# Side-chain requirements of a nanobody interface with a bacterial orphan protein

## The site and the starting design

A surface that mixes nonpolar, polar and charged groups asks a binder to cover hydrocarbon while finding partners for the polar atoms it removes from water. The site considered here, on a bacterial orphan protein, poses this problem across a helical stretch and the adjoining strand and loops.

Target sequence: MVSKPNQIQTTSQYGLGDPDARFCVYVANRPPMLEYQALAQIQPLCRGEIALINQACGNGWRKVFNVYAKLLFALPQTPLFTFHQHAASWQDYRDSRLLQNGSDTALLFSAPQLEPVTDRIHIIAGRTFAKALLEQGLAAQLQWLTAEFAIDKRQRLLVCPYFDYRQLNNEKIDYLVSLIRQLETF

Starting nanobody (VHH) sequence: QVQLAETGGGLVQPGGARTLSCAASESSIAYYNLGWYRQAPGKPRELVAEIGLIDITSYGDSLKGRFTISRDNAANTVNLQMNNLAPEDTALYYCNAKRSRITGIDDYWGQGTQVTVSS

Residues are numbered sequentially along each chain, not by an antibody convention. Every structure here is a model, and every effect on binding is calculated rather than observed in an experiment. Each design is made from, and compared with, the best one up to that point, called the template.

Initially, the nanobody's CDR1 loop meets target Thr146, Tyr175 and Gln182. CDR2 spreads from the helical stretch towards target Ile151, Gln143 and Phe186, while CDR3 reaches target Glu171. Framework Asn73 hydrogen-bonds to the backbone of target Leu145.

## The CDR1 and CDR2 loops

The first design, Ile29→Val in CDR1, is about as good a predicted binder as the template. Neither residue makes a persistent contact with the target, which probably explains why losing a methylene group matters so little. Ile29 is retained.

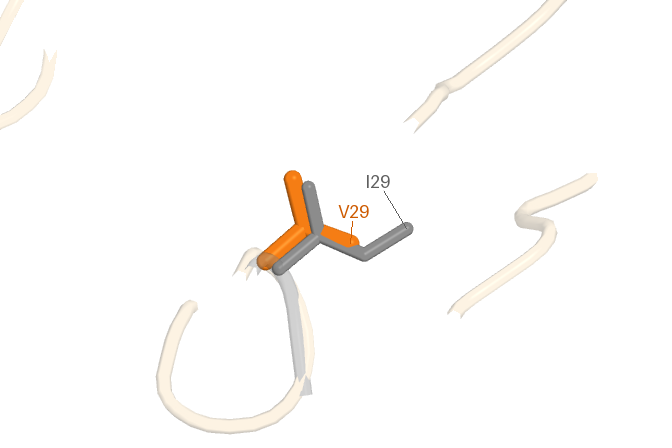
Ile29→Val, with the old side chain gray and the new one orange; target residues, blue in the close-ups, are too distant to be drawn here. Dashes in these pictures mark polar contacts in a single prediction; only those that persist from model to model count as bonds in the text.

Asp55→Thr in CDR2 gives a poorer predicted binder. The aspartate hydrogen-bonds to target Gln143, whereas the threonine variant cannot be placed reliably on the target. An uncharged, branched side chain may be unable to reproduce the carboxylate's reach and geometry. The template keeps Asp55.

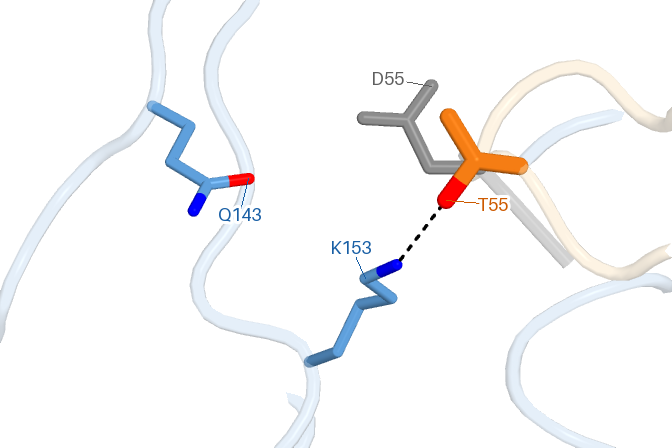
Asp55→Thr, with target Gln143 and Lys153.

With Leu53→Phe, also in CDR2, the nanobody is a poorer predicted binder. Leucine rests against target Tyr175, Ser178, Leu179 and Gln182, and its backbone hydrogen-bonds to Gln182. Phenylalanine is also nonpolar but yields no dependable binding mode, suggesting that a rigid ring does not suit this space. Leucine stays.

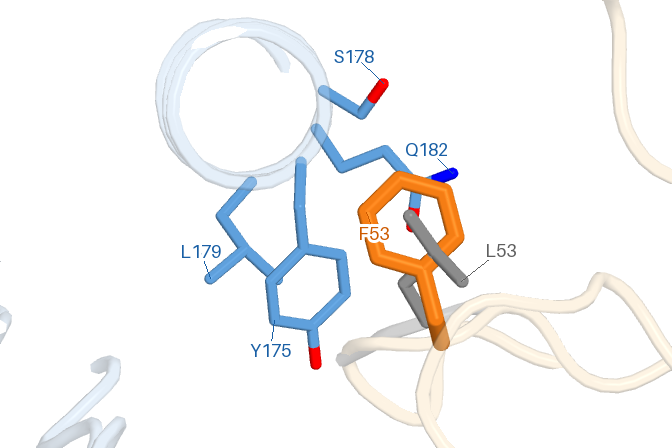
Leu53→Phe laid onto the template's pose, with target Tyr175, Ser178, Leu179 and Gln182.

## CDR3 and the helical face

Arg101→Lys in CDR3 produces a better predicted binder. The arginine only grazes target Glu171, and the lysine makes similarly marginal contact with target Asp174. Both offer a positive charge to an acidic surface, and such faint contacts do not explain the gain. This design becomes the template.

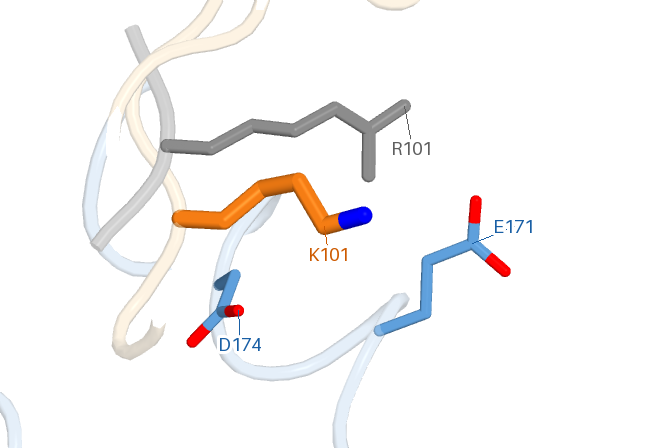
Arg101→Lys, with target Glu171 and Asp174.

The design pairing Leu53→Tyr in CDR2 with Arg99→Glu in CDR3 is a far poorer predicted binder. In the template, Leu53 lies against the helical face and Arg99 forms a salt bridge with target Glu171; the variant's position on the target is uncertain. Tyrosine may share phenylalanine's difficulty, and glutamate would put like charges together, but the two effects cannot be separated. Neither substitution is kept.

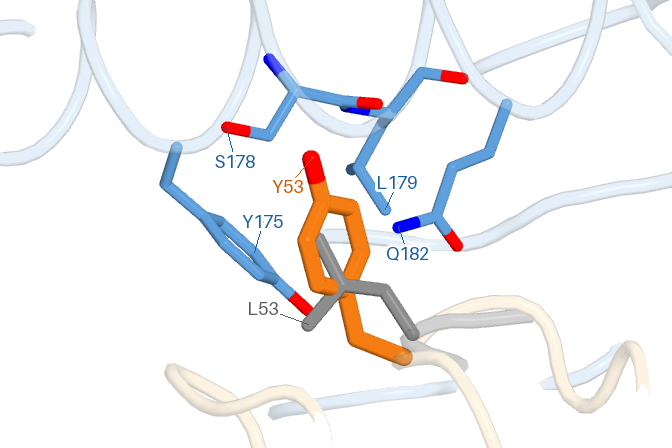
Leu53→Tyr laid onto the template's pose, with target Tyr175, Ser178, Leu179 and Gln182.

## The surface from Ile151 to Gln182

Combining Ala30→Lys in CDR1 with Ile54→Leu in CDR2 makes a much poorer predicted binder. Ala30 hydrogen-bonds through its backbone to target Tyr175. Ile54 nestles against target Ile151, Lys153, Gln182 and Leu183, with a backbone hydrogen bond to Lys153. The variant has no well-defined placement. Either the lysine's length or the leucine's shifted branch could be responsible, and the template is unchanged.

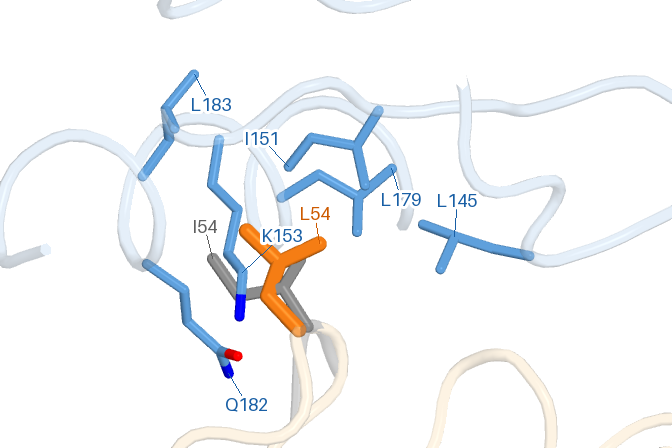
Ile54→Leu laid onto the template's pose, with target Leu145, Ile151, Lys153, Leu179, Gln182 and Leu183.

Leu53→Val alone gives a far poorer predicted binder. The leucine's contacts, running from target Tyr175 to Gln182, give way to an uncertain binding mode. Valine is shorter and branches next to the backbone, so it may fail to fill the space. Since larger phenylalanine also fares worse, a particular shape seems to be needed, and Leu53 remains.

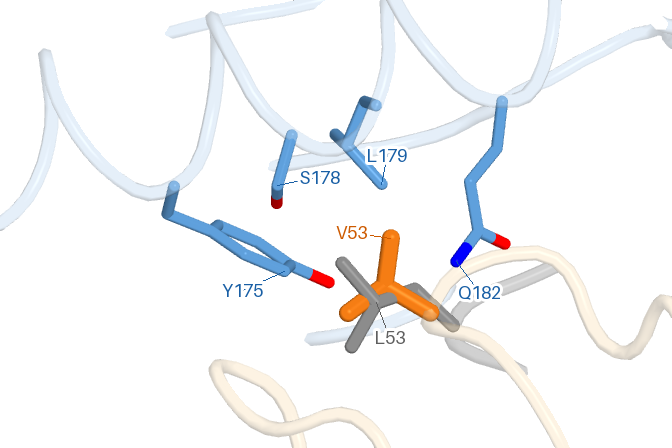
Leu53→Val, with target Tyr175, Ser178, Leu179 and Gln182.

At the neighboring position, Ile54→Val yields a markedly poorer predicted binder. Valine preserves isoleucine's branching and lacks just one carbon, yet the model no longer settles on an arrangement of the two proteins. That carbon plausibly completes the fit against the patch around target Ile151 and Leu183. Isoleucine is retained.

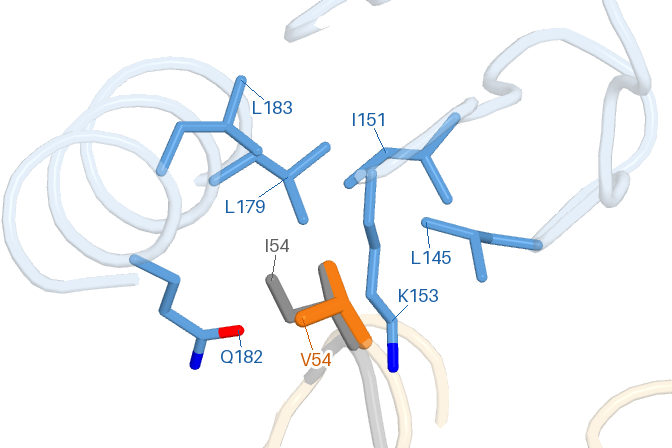
Ile54→Val, with target Leu145, Ile151, Lys153, Leu179, Gln182 and Leu183.

The Asn33→Ser design, altered in CDR1, is a far poorer predicted binder. Asparagine hydrogen-bonds to target Gln182, while the serine variant cannot be positioned with confidence. Serine can form hydrogen bonds too, but may be too short to make this one. The template keeps Asn33.

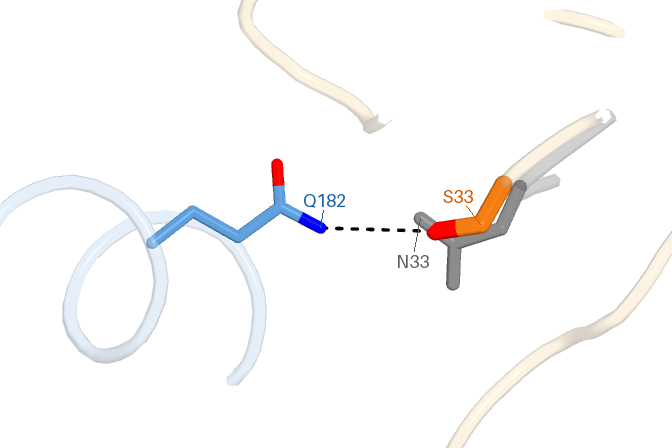
Asn33→Ser, with target Gln182.

## Around Asp174 and Tyr175

Ser100→Met and Ile102→Ser, both in CDR3, together give a better predicted binder. Ser100 brushes target Asp174 and Ser178, and the methionine brushes only Ser178. Ile102 lies against Asp174 and hydrogen-bonds to it through the backbone; serine keeps that bond and adds one from its side chain. Nanobody Arg99 also gains close packing with target Glu171. A hydroxyl is a more natural neighbor for a carboxylate than hydrocarbon is, although neither substitution can be credited alone. Both enter the template.

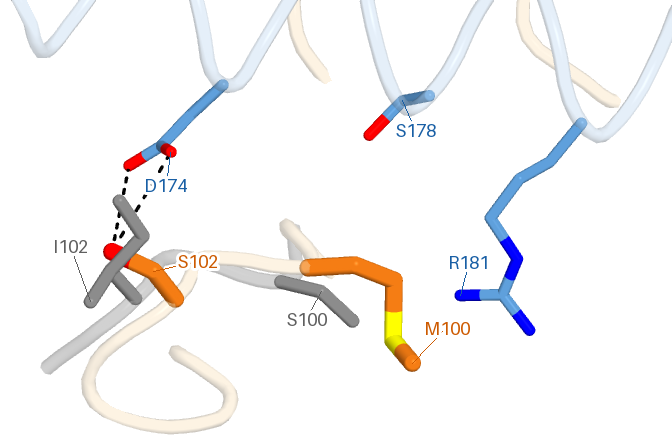
Ser100→Met and Ile102→Ser, with target Asp174, Ser178 and Arg181.

Ala30→Ser in CDR1 together with Leu53→Ile in CDR2 results in a much poorer predicted binder. The template's Ala30 backbone bond and Leu53 packing both involve target Tyr175, and no reliable complex emerges for the variant. Isoleucine branches near the backbone as valine does, which may again spoil the fit, but the serine could contribute as well. Both are discarded.

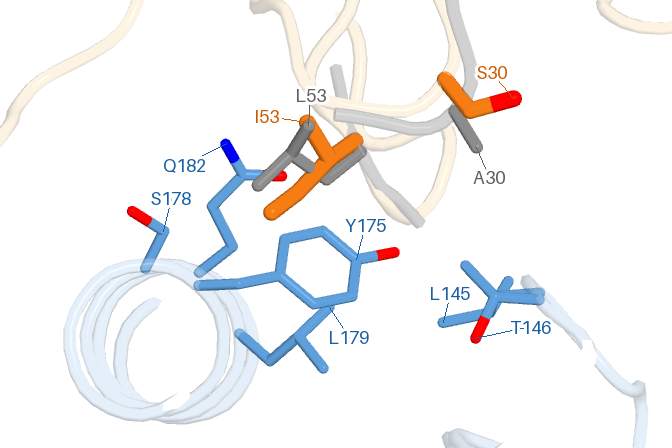
Leu53→Ile and Ala30→Ser, with target Leu145, Thr146, Tyr175, Ser178, Leu179 and Gln182.

Ile54→His in CDR2 makes the nanobody a far poorer predicted binder. Isoleucine's packing around target Ile151 and its backbone bond to target Lys153 give way to an unresolved placement. A flat, polar ring is probably a poor match for a patch that appears sensitive even to small changes in aliphatic shape. Ile54 stays.

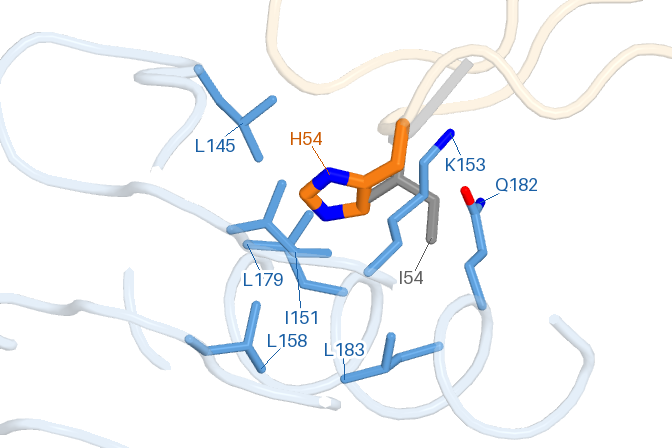
Ile54→His laid onto the template's pose, with target Leu145, Ile151, Lys153, Leu158, Leu179, Gln182 and Leu183.

A design carrying Tyr31→Arg in CDR1 and Ser102→Arg in CDR3 is a substantially poorer predicted binder. Tyr31 leans on target Thr146 and Tyr175, and Ser102 hydrogen-bonds to target Asp174. Despite the acidic residues nearby, the double-arginine variant finds no convincing position. Loss of the aromatic ring, crowding near Asp174, or both might account for this. Neither arginine is carried forward.

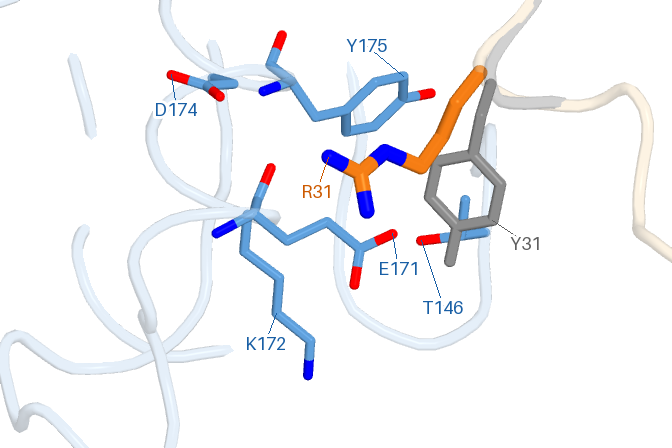
Tyr31→Arg laid onto the template's pose, with target Thr146, Glu171, Lys172, Asp174 and Tyr175.

From Ala30→Met in CDR1 comes a far poorer predicted binder. Alanine's bond to target Tyr175 uses only the backbone, yet the methionine variant's placement is uncertain. A close backbone approach may leave little room for more than a methyl group. The lysine and serine designs are consistent with this, though each carries a second substitution. Alanine is kept.

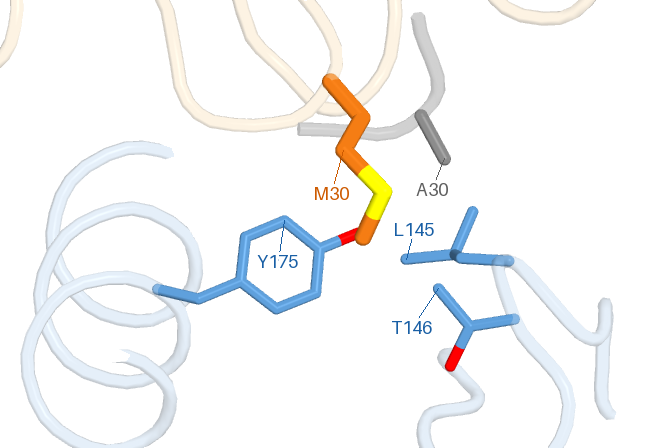
Ala30→Met, with target Leu145, Thr146 and Tyr175.

## The surroundings of Gln182

Gly52→Lys in CDR2 gives a better predicted binder. Glycine, having no side chain, scarcely reaches target Gln182, whereas lysine lies against it. The gain plausibly comes from the lysine's methylene chain covering more of the glutamine, as no salt bridge to the target appears. Lys52 joins the template.

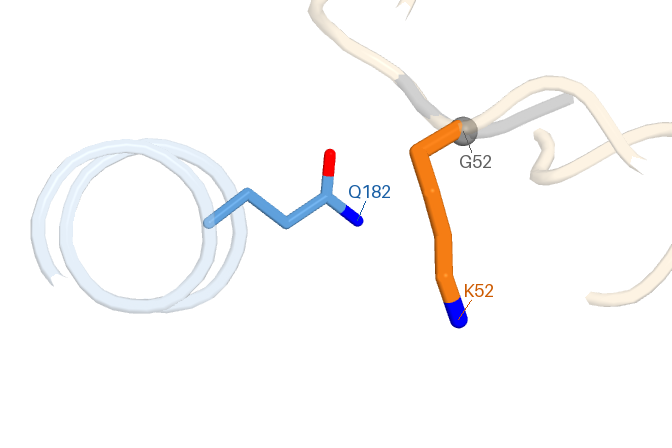
Gly52→Lys, with target Gln182.

With Asn33→Asp in CDR1, the design is a better predicted binder. Both residues hydrogen-bond to target Gln182, so the contacts alone do not explain the difference. Aspartate preserves the reach that serine lacks, and its carboxylate may accept a hydrogen bond more strongly. It is tested only with Lys52 present, and this design becomes the template.

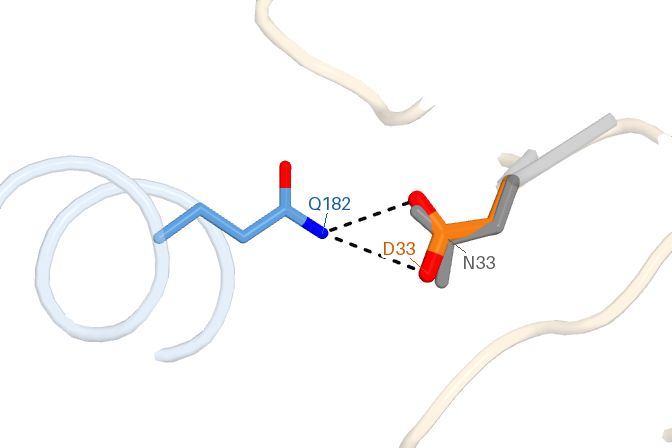
Asn33→Asp, with target Gln182.

Asp33→Ala in CDR1 combined with Arg99→Lys in CDR3 yields a far poorer predicted binder. Alanine loses the hydrogen bond to target Gln182 and makes no lasting contact, while lysine preserves the salt bridge to target Glu171. The lost bond is the likelier cause, in keeping with the serine result, but a cost from the lysine cannot be excluded. The template stands.

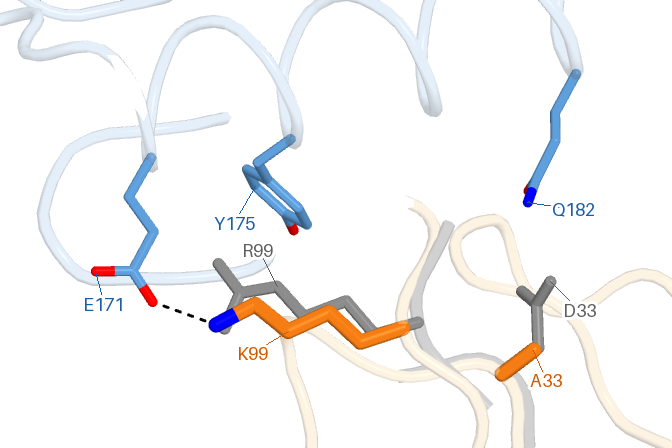
Arg99→Lys and Asp33→Ala, with target Glu171, Tyr175 and Gln182.

## The resulting interface

The best design overall carries Asn33→Asp, Gly52→Lys, Ser100→Met, Arg101→Lys and Ile102→Ser. It is a far better predicted binder than the starting nanobody, and its interface is modelled with confidence.

Its sequence is: QVQLAETGGGLVQPGGARTLSCAASESSIAYYDLGWYRQAPGKPRELVAEIKLIDITSYGDSLKGRFTISRDNAANTVNLQMNNLAPEDTALYYCNAKRMKSTGIDDYWGQGTQVTVSS

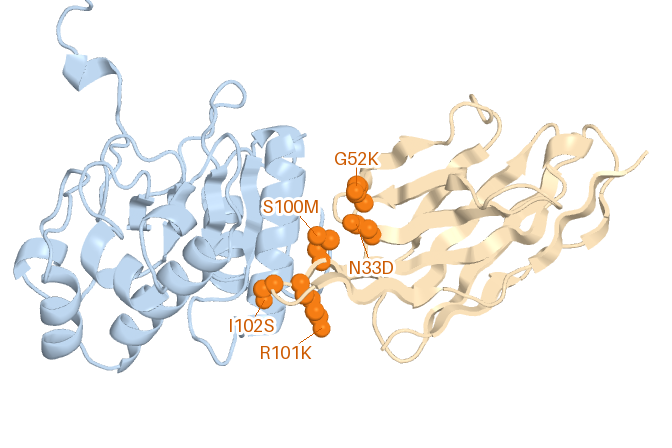
The whole final complex, with the target pale blue, the nanobody pale orange and the side chains that differ from the start as orange spheres.

## What the target asks of a binder

The predictions favor a closely fitted aliphatic center in CDR2, with Leu53 against the target's helical face and Ile54 against target Ile151, Lys153 and Gln182. Target Gln182 is the hub of the modelled interface. It hydrogen-bonds to the backbones of both residues and is best served by aspartate at nanobody position 33 and lysine, rather than glycine, at 52.

Around this center, the models favor a small Ala30 by target Tyr175 and Asp55 as a partner for target Gln143. Aromatic Tyr31 and the positive charge of Arg99 opposite target Glu171 appear worth preserving, although both are varied only alongside other substitutions. Nanobody Ile56, against target Phe186, and Asn73 also make contacts but are untested. Met100, Lys101 and Ser102 are favored in CDR3, yet none is among the final model's principal contacts, so their role is less certain.

The substitutions to avoid, on these predictions, are rings or shorter side chains at nanobody positions 53 and 54, bulk at 30, threonine at 55, residues too short to reach Gln182 from 33, and probably a negative charge at 99.